The target is an RNA polymerase II subunit A small phosphatase-like protein from Sphingobacterium, and the sequence shown may be one domain of it. The binder is a nanobody. Both chains are numbered sequentially from their first residue.

Target: METLIVLDLDKTLLYAVQNKLERDEDFKMGSYFIYKRPYLDHFLTLLARDFKLAIWSSADDVYVKQLVERIKPAHITFEFVWGRSRTTKKRKSVTDDYYFVKRLSKIKQKGFKLERTLIIDDTAEKSMLNYGNAVQVAEFTGDPVDDELLQLSNYLQTLKDAENVRIIEKRFWRNG

Starting binder: EVQLVESGGGLVQAGGSLRLSCVASGITLGDRVIAWYRQPPGNERDWVATINPFSTLYADSVKGRFTVSRDNAKNTLYLQMNSLEPEDTATYYCWDNRSRIWGQGTLVTVSS

Folding the sequences together gives this model.
């Protein structure tokens, strides 16, 4: 059984901003300038050979679908493409603000084993909620020399045959 | 040890062209993220262009005028600079992302 990799979008695979950086965007979507993280196409193509891939973002469902259509290489198929409707809304008790949680039970209900599921996200708080399954990546904000996805693809290859990813230490993957 | 050595700088009149070279030793450039930066006199270092195995990226200020390329057989990165303007006057550096090593730089002066 192939391991499932569930990928966040903003600041993980791309950077979407309303003010253009001092370089050309990869494409525009509405009022947003979209910058793909370096190595994105290579990363997705390489991982699709040994893994099942999925997208889960806390952004609006329609926006997520449209964004994925613009970045997906032609030969890649995602197991699912989920947006905000698949997250759980939680209230911050101090500020009355809301945040959106990605609950692993939704993945399990889709028929995937959590022992063979990796969640890739740039946010430390989100990664702590899914500790046994999470791989935290550096936040991408348009740095043209970023190579995080290349390093991540090399690391994820070391996990492709693991029977239970939840028992493997993944917090310090960049250190070796 | 990793070393990057820039060359090809000099004095050129506005509208002219110049080609810079960055020769690498201790690394193989072909699979690296390598970038050109420039530092105008009295200013901070600015990003100019980046090359990786799959793509090239350019700052708005140089796009259409500068071209970065790589010769893997010579382990050398090039920056072709056309239609030079006085604002392009700077010391130009190459930089290897993985080793975080800078070259010593090569000065380009564009006279009006």
């Amino acid at each position: 059984m192939e391991t499932l990799i569930v990928l966040d979008l903003d600041k993980t695979l791309l950077y979407a901003v309303q003010n253009k950086l001092e370089r050309d965007e990869d494409f525009k979507m509405g009022s947003y300038f979209i910058y793909k993280r370096p190595y994105l196409d290579h990363f997705l193509t390489l991982l699709a050979r040994d893994f099942k891939l999925a997208i889960w973002s806390s952004a609006d469902d329609v926006y997520v679908k449209q964004l994925v259509e613009r970045i997906k290489p032609a030969h890649i198929t995602f197991e699912f493409v989920w947006g905000r409707s698949r997250t759980t809304k939680k209230r911050k008790s101090v500020t009355d603000d809301y945040y959106f949680v990605k609950r692993l039970s939704k993945i399990k209900q889709k028929g995937f084993k959590l022992e063979r599921t990796l969640i890739i996200d740039d946010t430390a708080e989100k990664s702590m909620l899914n500790y046994g399954n999470a791989v935290q990546v550096a936040e991408f904000t348009g740095d043209p020399v970023d190579d995080e996805l290349l390093q991540l693809s090399n690391y994820l290859q070391t996990l492709k045959d693991a029977e239970n990813v939840r028992i493997i230490e993944k917090r310090f993957w960049r250190n070796g | 040890e990793v070393q990057l050595v820039e060359s090809g700088g000099g004095l050129v009149q506005a509208g002219g062209s110049l080609r810079l070279s960055c020769v690498a030793s201790g690394i193989t450039l072909g699979d690296r993220v390598i970038a050109w930066y420039r530092q105008p006199p009295g200013n901070e270092r600015d990003w100019v262009a980046t090359i990786n195995p799959f793509s090239t990226l350019y700052a708005d200020s140089v796009k259409g005028r500068f071209t970065v390329s790589r010769d893997n057989a010579k382990n050398t990165l090039y920056l072709q600079m056309n239609s030079l303007e006085p604002e392009d006057t700077a010391t130009y550096y190459c930089w290897d992302n993985r080793s975080r090593i800078w070259g010593q730089g090569t000065l380009v002066t564009v006279s009006s």

Every structure and every verdict on binding below is computed; nobody has measured an affinity here, so each outcome is a prediction.

The first variant carries two edits, P53V in CDR2 and R98L in CDR3. In the starting design, which serves as the baseline, the binder's P53 lies against the target's Y39, while R98 makes only slight contact with the target's L150. According to the prediction, P53V with R98L makes the binder much worse at holding the target, so the baseline stays. The model no longer places either new side chain reliably, which leaves no contacts to compare. R98L removes a positive charge and P53V swaps proline for a branched aliphatic residue; either or both may be responsible, and this variant cannot separate them.

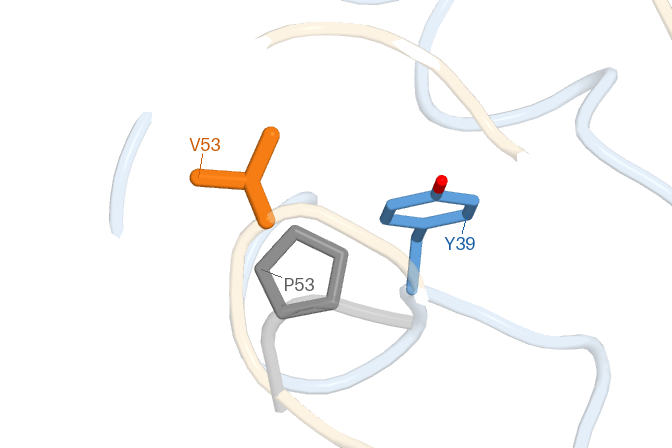
Close-up of P53V beside the target's Y39, with the old side chain in gray, the new one in orange and the target residue in blue. Each close-up shows one of several predicted models, with close polar atoms joined by dashes; some don't hold up in repeat predictions, and the text doesn't count them.

The next variant pairs T50I with P53L, both in CDR2. On the baseline, T50 nestles against the target's P144 and V145, and P53 again meets Y39. Model output for the pair: severely impaired binding to the target. The baseline is kept. Once more the predicted placement is unreliable. Both replacements are larger and greasier than what they replace, so crowding is a reasonable guess, though the two edits cannot be told apart.

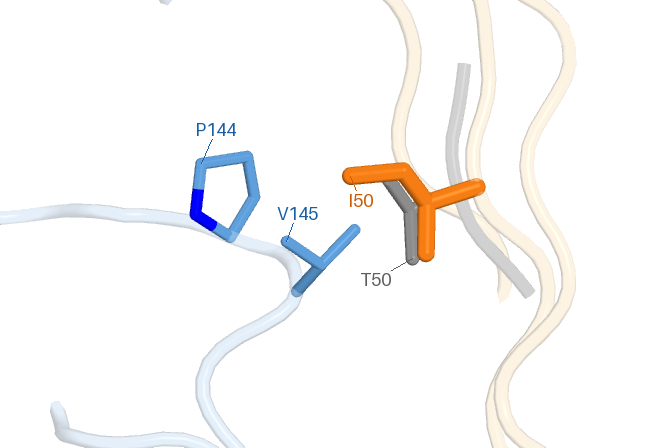
Close-up of T50I, with the target's P144 and V145 drawn.

N97D changes a single CDR3 residue. The binder's N97 hydrogen-bonds to the backbone of the target's V145, rests against that valine, and also hydrogen-bonds to the target's D147. With the starting design still the baseline, N97D is predicted to lower affinity for the target by a wide margin, and it is not carried forward. No dependable pose emerges. Asparagine and aspartate are nearly the same size, but aspartate is negatively charged, and repulsion from D147 probably accounts for much of the loss.

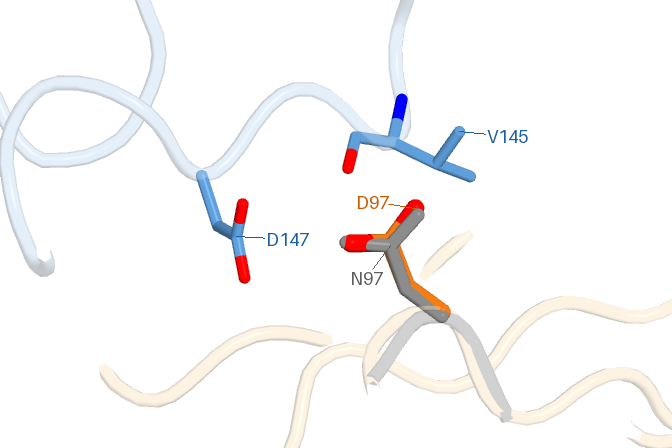
Close-up of N97D, laid onto the earlier design's pose, with the target's V145 and D147 drawn.

Two edits come together next: D31T in CDR1 and R100K in CDR3. D31 only grazes the target's Y39 and L150, and R100 has no lasting contact with the target. The pair likely favors complex formation, a plain predicted gain, and this variant becomes the baseline. Neither T31 nor K100 settles against the target, and N97 even gives up its packing against V145 while keeping a hydrogen bond to that residue's backbone. The contacts therefore do not explain the gain. D31T removes a negative charge and R100K preserves a positive one, but the credit cannot be divided between them.

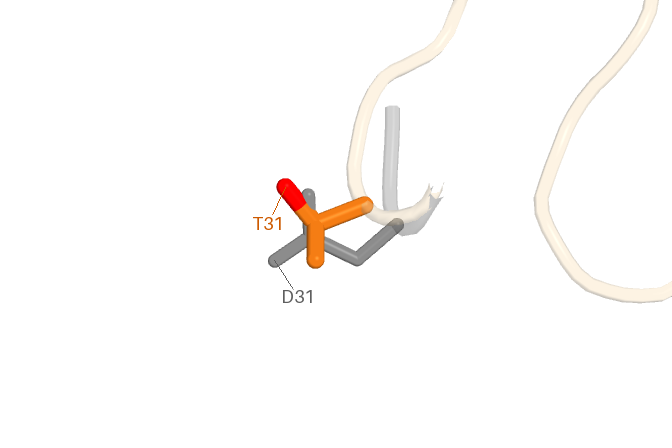
Close-up of D31T, where no target residue is close enough to be drawn.

N97Y returns to CDR3, where the baseline's N97 now holds the target mainly through its hydrogen bond to the backbone of V145. The predicted binding outcome, with the baseline as the point of comparison, is a heavy loss, and the edit is dropped. The model finds no trustworthy position for Y97. Tyrosine is far larger than asparagine, so the likely problem is a lack of room for its ring.

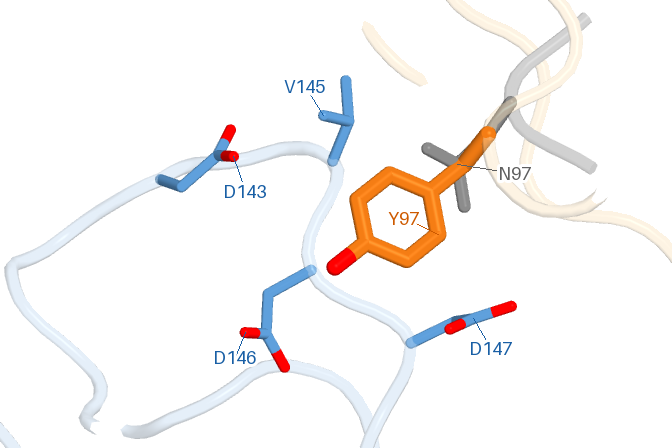
Close-up of N97Y, with the target's D143, V145, D146 and D147 drawn.

F54Y alters CDR2 by adding one hydroxyl group to an aromatic ring. The baseline's F54 sits against two target residues, Y39 and H42. Note re F54Y: it is predicted to weaken affinity for the target, by a plain amount, and the baseline stands. Y54 keeps both neighbors and even gains a hydrogen bond to H42, so the contacts alone would not have foretold this. Perhaps the added polarity costs more in this spot than the new bond returns.

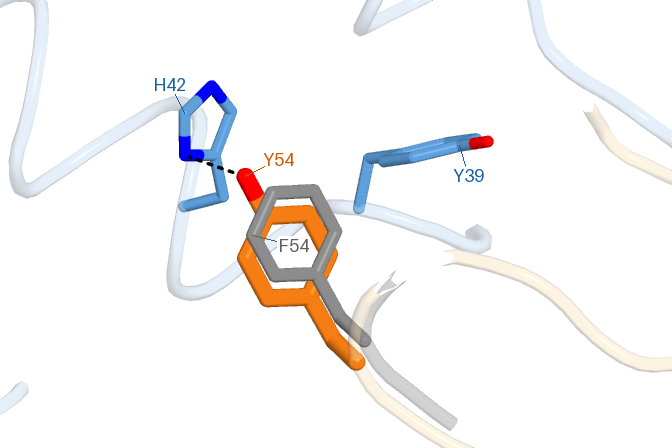
Close-up of F54Y, with the target's Y39 and H42 drawn.

N97P replaces the same CDR3 asparagine with proline, which has no polar side-chain group and so must forfeit the hydrogen bond to the backbone of V145. According to the prediction, N97P makes the binder better at holding the target, a plain gain, and it becomes the baseline. P97 lies directly against V145. Nearby, the binder's R98 forms a salt bridge with the target's D147, and V33 in CDR1 moves from Y39 to D147. A compact, nonpolar residue facing valine, together with the new salt bridge, probably outweighs the lost hydrogen bond.

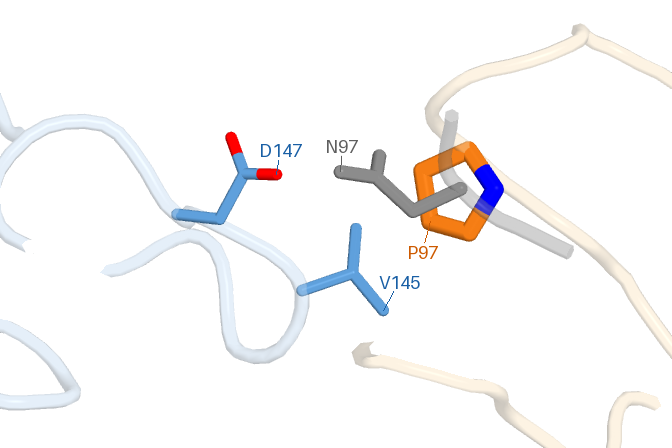
Close-up of N97P, with the target's V145 and D147 drawn.

F54L trades the CDR2 phenylalanine, still in contact with Y39 and H42, for an aliphatic side chain. Model output for F54L: strongly impaired binding to the target, and the baseline is unchanged. L54 touches the same two residues, so a list of neighbors misses the difference. What has gone is the aromatic ring, and leucine probably cannot replace its flat face between two ring-bearing target residues.

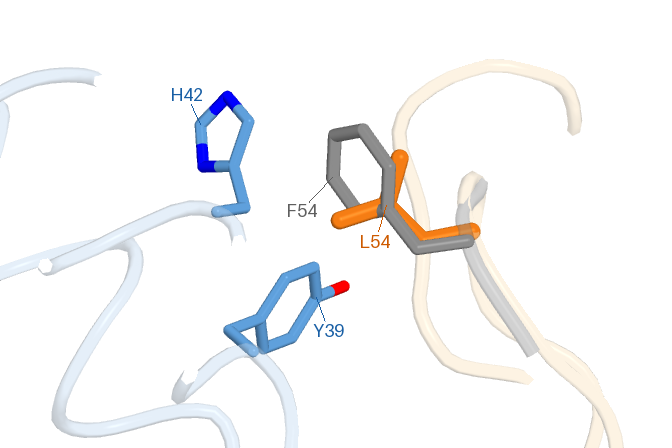
Close-up of F54L, with the target's Y39 and H42 drawn.

The next variant combines R32K in CDR1 with P97A in CDR3. R32 has only slight contact with the target's Y39, whereas P97 rests firmly against V145. With N97P in the baseline, the pair is predicted to lower affinity for the target greatly, and neither edit is kept. K32 grazes Y39 just as R32 did, but A97 retains only a trace of contact with V145, and V33 moves back onto Y39. The visible loss is at position 97, where alanine offers less surface than proline, yet the two edits were not tested apart.

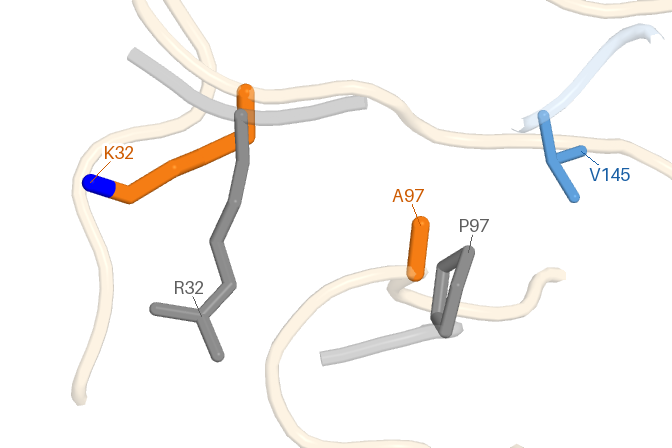
Close-up of the variant with P97A and R32K, with the target's V145 drawn.

R98G strips the side chain from the CDR3 arginine that forms the salt bridge with the target's D147. This edit likely disfavors complex formation, by a large predicted margin, and the baseline remains. G98 has no lasting contact with the target. The simplest reading is that an attraction between opposite charges has been lost with nothing to replace it.

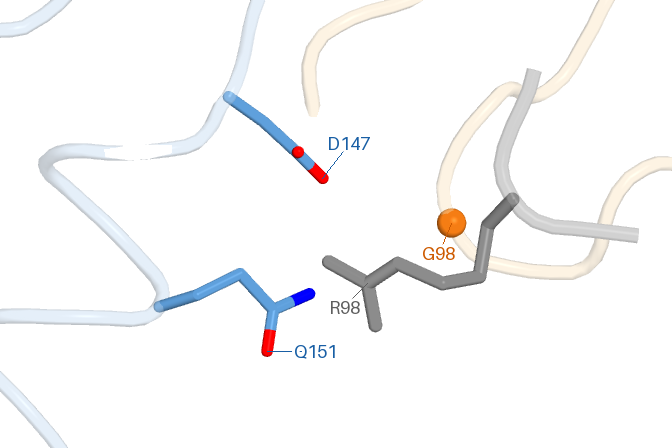
Close-up of R98G, with the target's D147 and Q151 drawn.

P53F puts a large aromatic ring in CDR2, where the baseline's P53 lies against Y39. The predicted binding outcome, compared with the baseline, is a large loss, and the edit is set aside. F53 barely reaches Y39. The backbone of the binder's T31 gains a hydrogen bond to Y39, and V33 leaves D147 for Y39. The larger ring apparently fits poorly here and disturbs its surroundings, even with an aromatic partner close by.

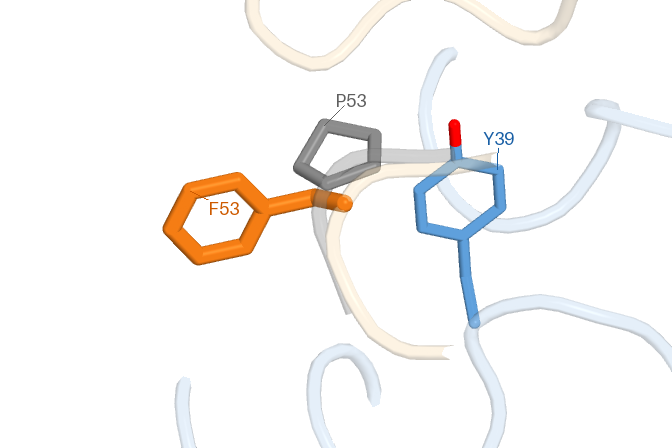
Close-up of P53F, with the target's Y39 drawn.

F54Q exchanges the phenylalanine that contacts Y39 and H42 for a polar, uncharged side chain. Note re F54Q: it is predicted to weaken affinity for the target severely, and the baseline holds. Q54 turns up against the target's D41 instead. T50 loses V145, N52 loses Y39, and V33 trades D147 for Y39. Without a nonpolar ring at position 54, the loop seems to lose its grip on this patch.

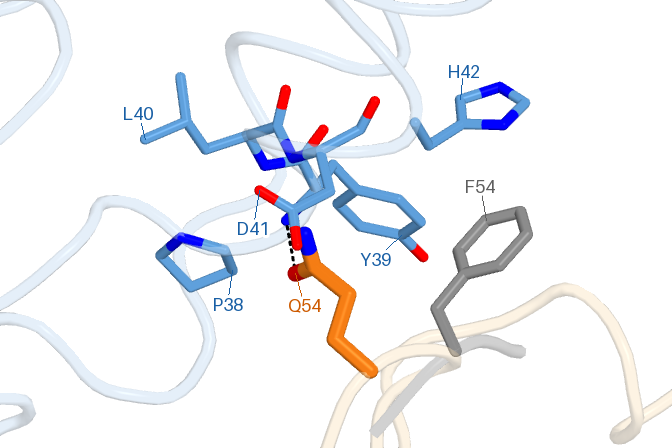
Close-up of F54Q, with the target's P38, Y39, L40, D41 and H42 drawn.

I34V trims one carbon from a CDR1 residue that has no lasting contact with the target. According to the prediction, I34V makes the binder better at holding the target, a plain gain, and it joins the baseline. V34 does not touch the target either, so the contacts give no explanation. An indirect effect through the binder's own packing is possible but not shown.

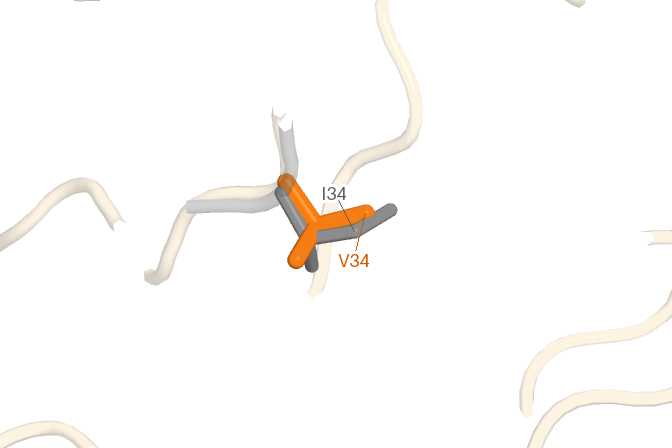
Close-up of I34V, where no target residue is close enough to be drawn.

R98T places a short, neutral, polar residue where the baseline's R98 bridges to D147 and also lies against the target's Q151. Model output for R98T: impaired binding to the target, a plain loss, so the baseline keeps its arginine. T98 has only faint contact with D147. Threonine has neither the positive charge nor the length of arginine, which probably explains the drop.

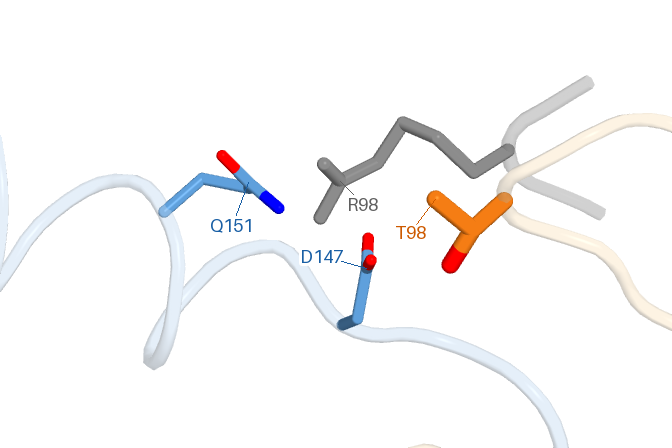
Close-up of R98T, with the target's D147 and Q151 drawn.

N52D introduces a negative charge in CDR2, where the baseline's N52 sits against Y39. Against the baseline, N52D is predicted to lower affinity for the target by a wide margin, and it is not adopted. D52 keeps only a slight touch on Y39. T50 gains a hydrogen bond to the backbone of P144, but the framework loosens: D60 loses its packing on E22 and its hydrogen bond to the backbone of R23, and K63 no longer packs against D24. The added charge probably suits the aromatic surface of Y39 less well than neutral asparagine does.

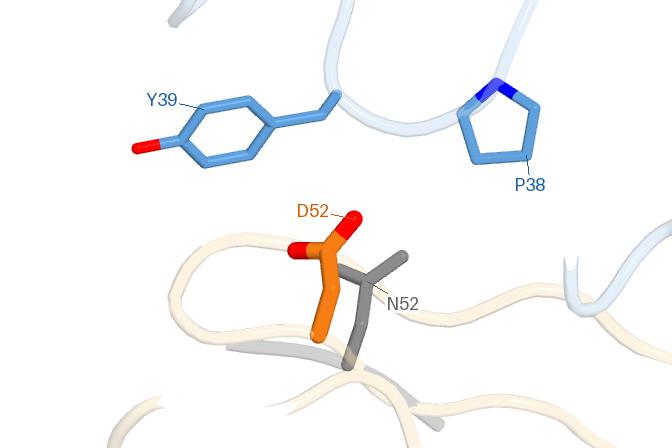
Close-up of N52D, with the target's P38 and Y39 drawn.

T50W sets the largest natural side chain in CDR2 where the baseline's T50 lies against V145. The edit likely disfavors complex formation, with a large predicted loss, and the baseline is retained. No reliable pose results. The probable reason is bulk: a small residue fits beside V145, and tryptophan needs much more space.

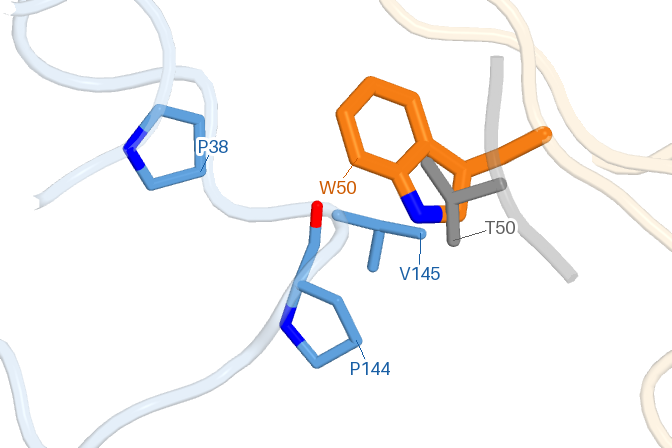
Close-up of T50W, with the target's P38, P144 and V145 drawn.

The best design overall is therefore the one carrying D31T, R100K, N97P and I34V, and it is predicted to bind far better than the starting nanobody.

Best binder: EVQLVESGGGLVQAGGSLRLSCVASGITLGTRVVAWYRQPPGNERDWVATINPFSTLYADSVKGRFTVSRDNAKNTLYLQMNSLEPEDTATYYCWDPRSKIWGQGTLVTVSS

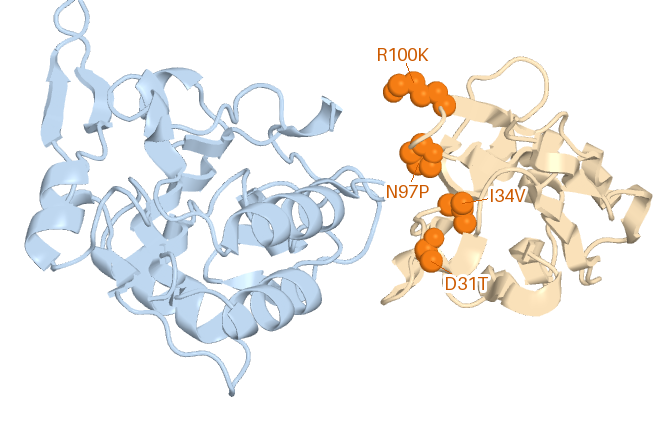
The whole complex of the best design, with the target in pale blue, the binder in pale orange and the side chains that differ from the start shown as orange spheres.

For this target, the predictions favor a binder that keeps F54 against Y39 and H42. That position wants a nonpolar aromatic ring: tyrosine costs something, while leucine and glutamine cost much more. Beside it, P53 and N52 suit Y39 as they are. Phenylalanine at 53 and aspartate at 52 each fare badly alone, whereas valine and leucine at 53 were tried only alongside other edits. Position 50 appears to want a small side chain near V145, since tryptophan fails there; isoleucine's failure came with a second edit.

In CDR3, the predictions favor proline at 97, compact and nonpolar against V145, over asparagine, aspartate or tyrosine; alanine also looks poor, but it was tested together with R32K. Next to it, arginine at 98 supplies the positive charge that D147 calls for, and glycine and threonine both fall short. In the framework, D60 pairs with the target's K20 and K63 with its D24. Those salt bridges look worth keeping, although no edit tested them directly. The gains from I34V and from D31T with R100K are a reminder that residues without lasting target contact can matter in the predictions for reasons the contacts do not reveal. What to avoid is extra bulk at 50 and 53, negative charge at 52 and 97, and the loss of the ring at 54 or the positive charge at 98.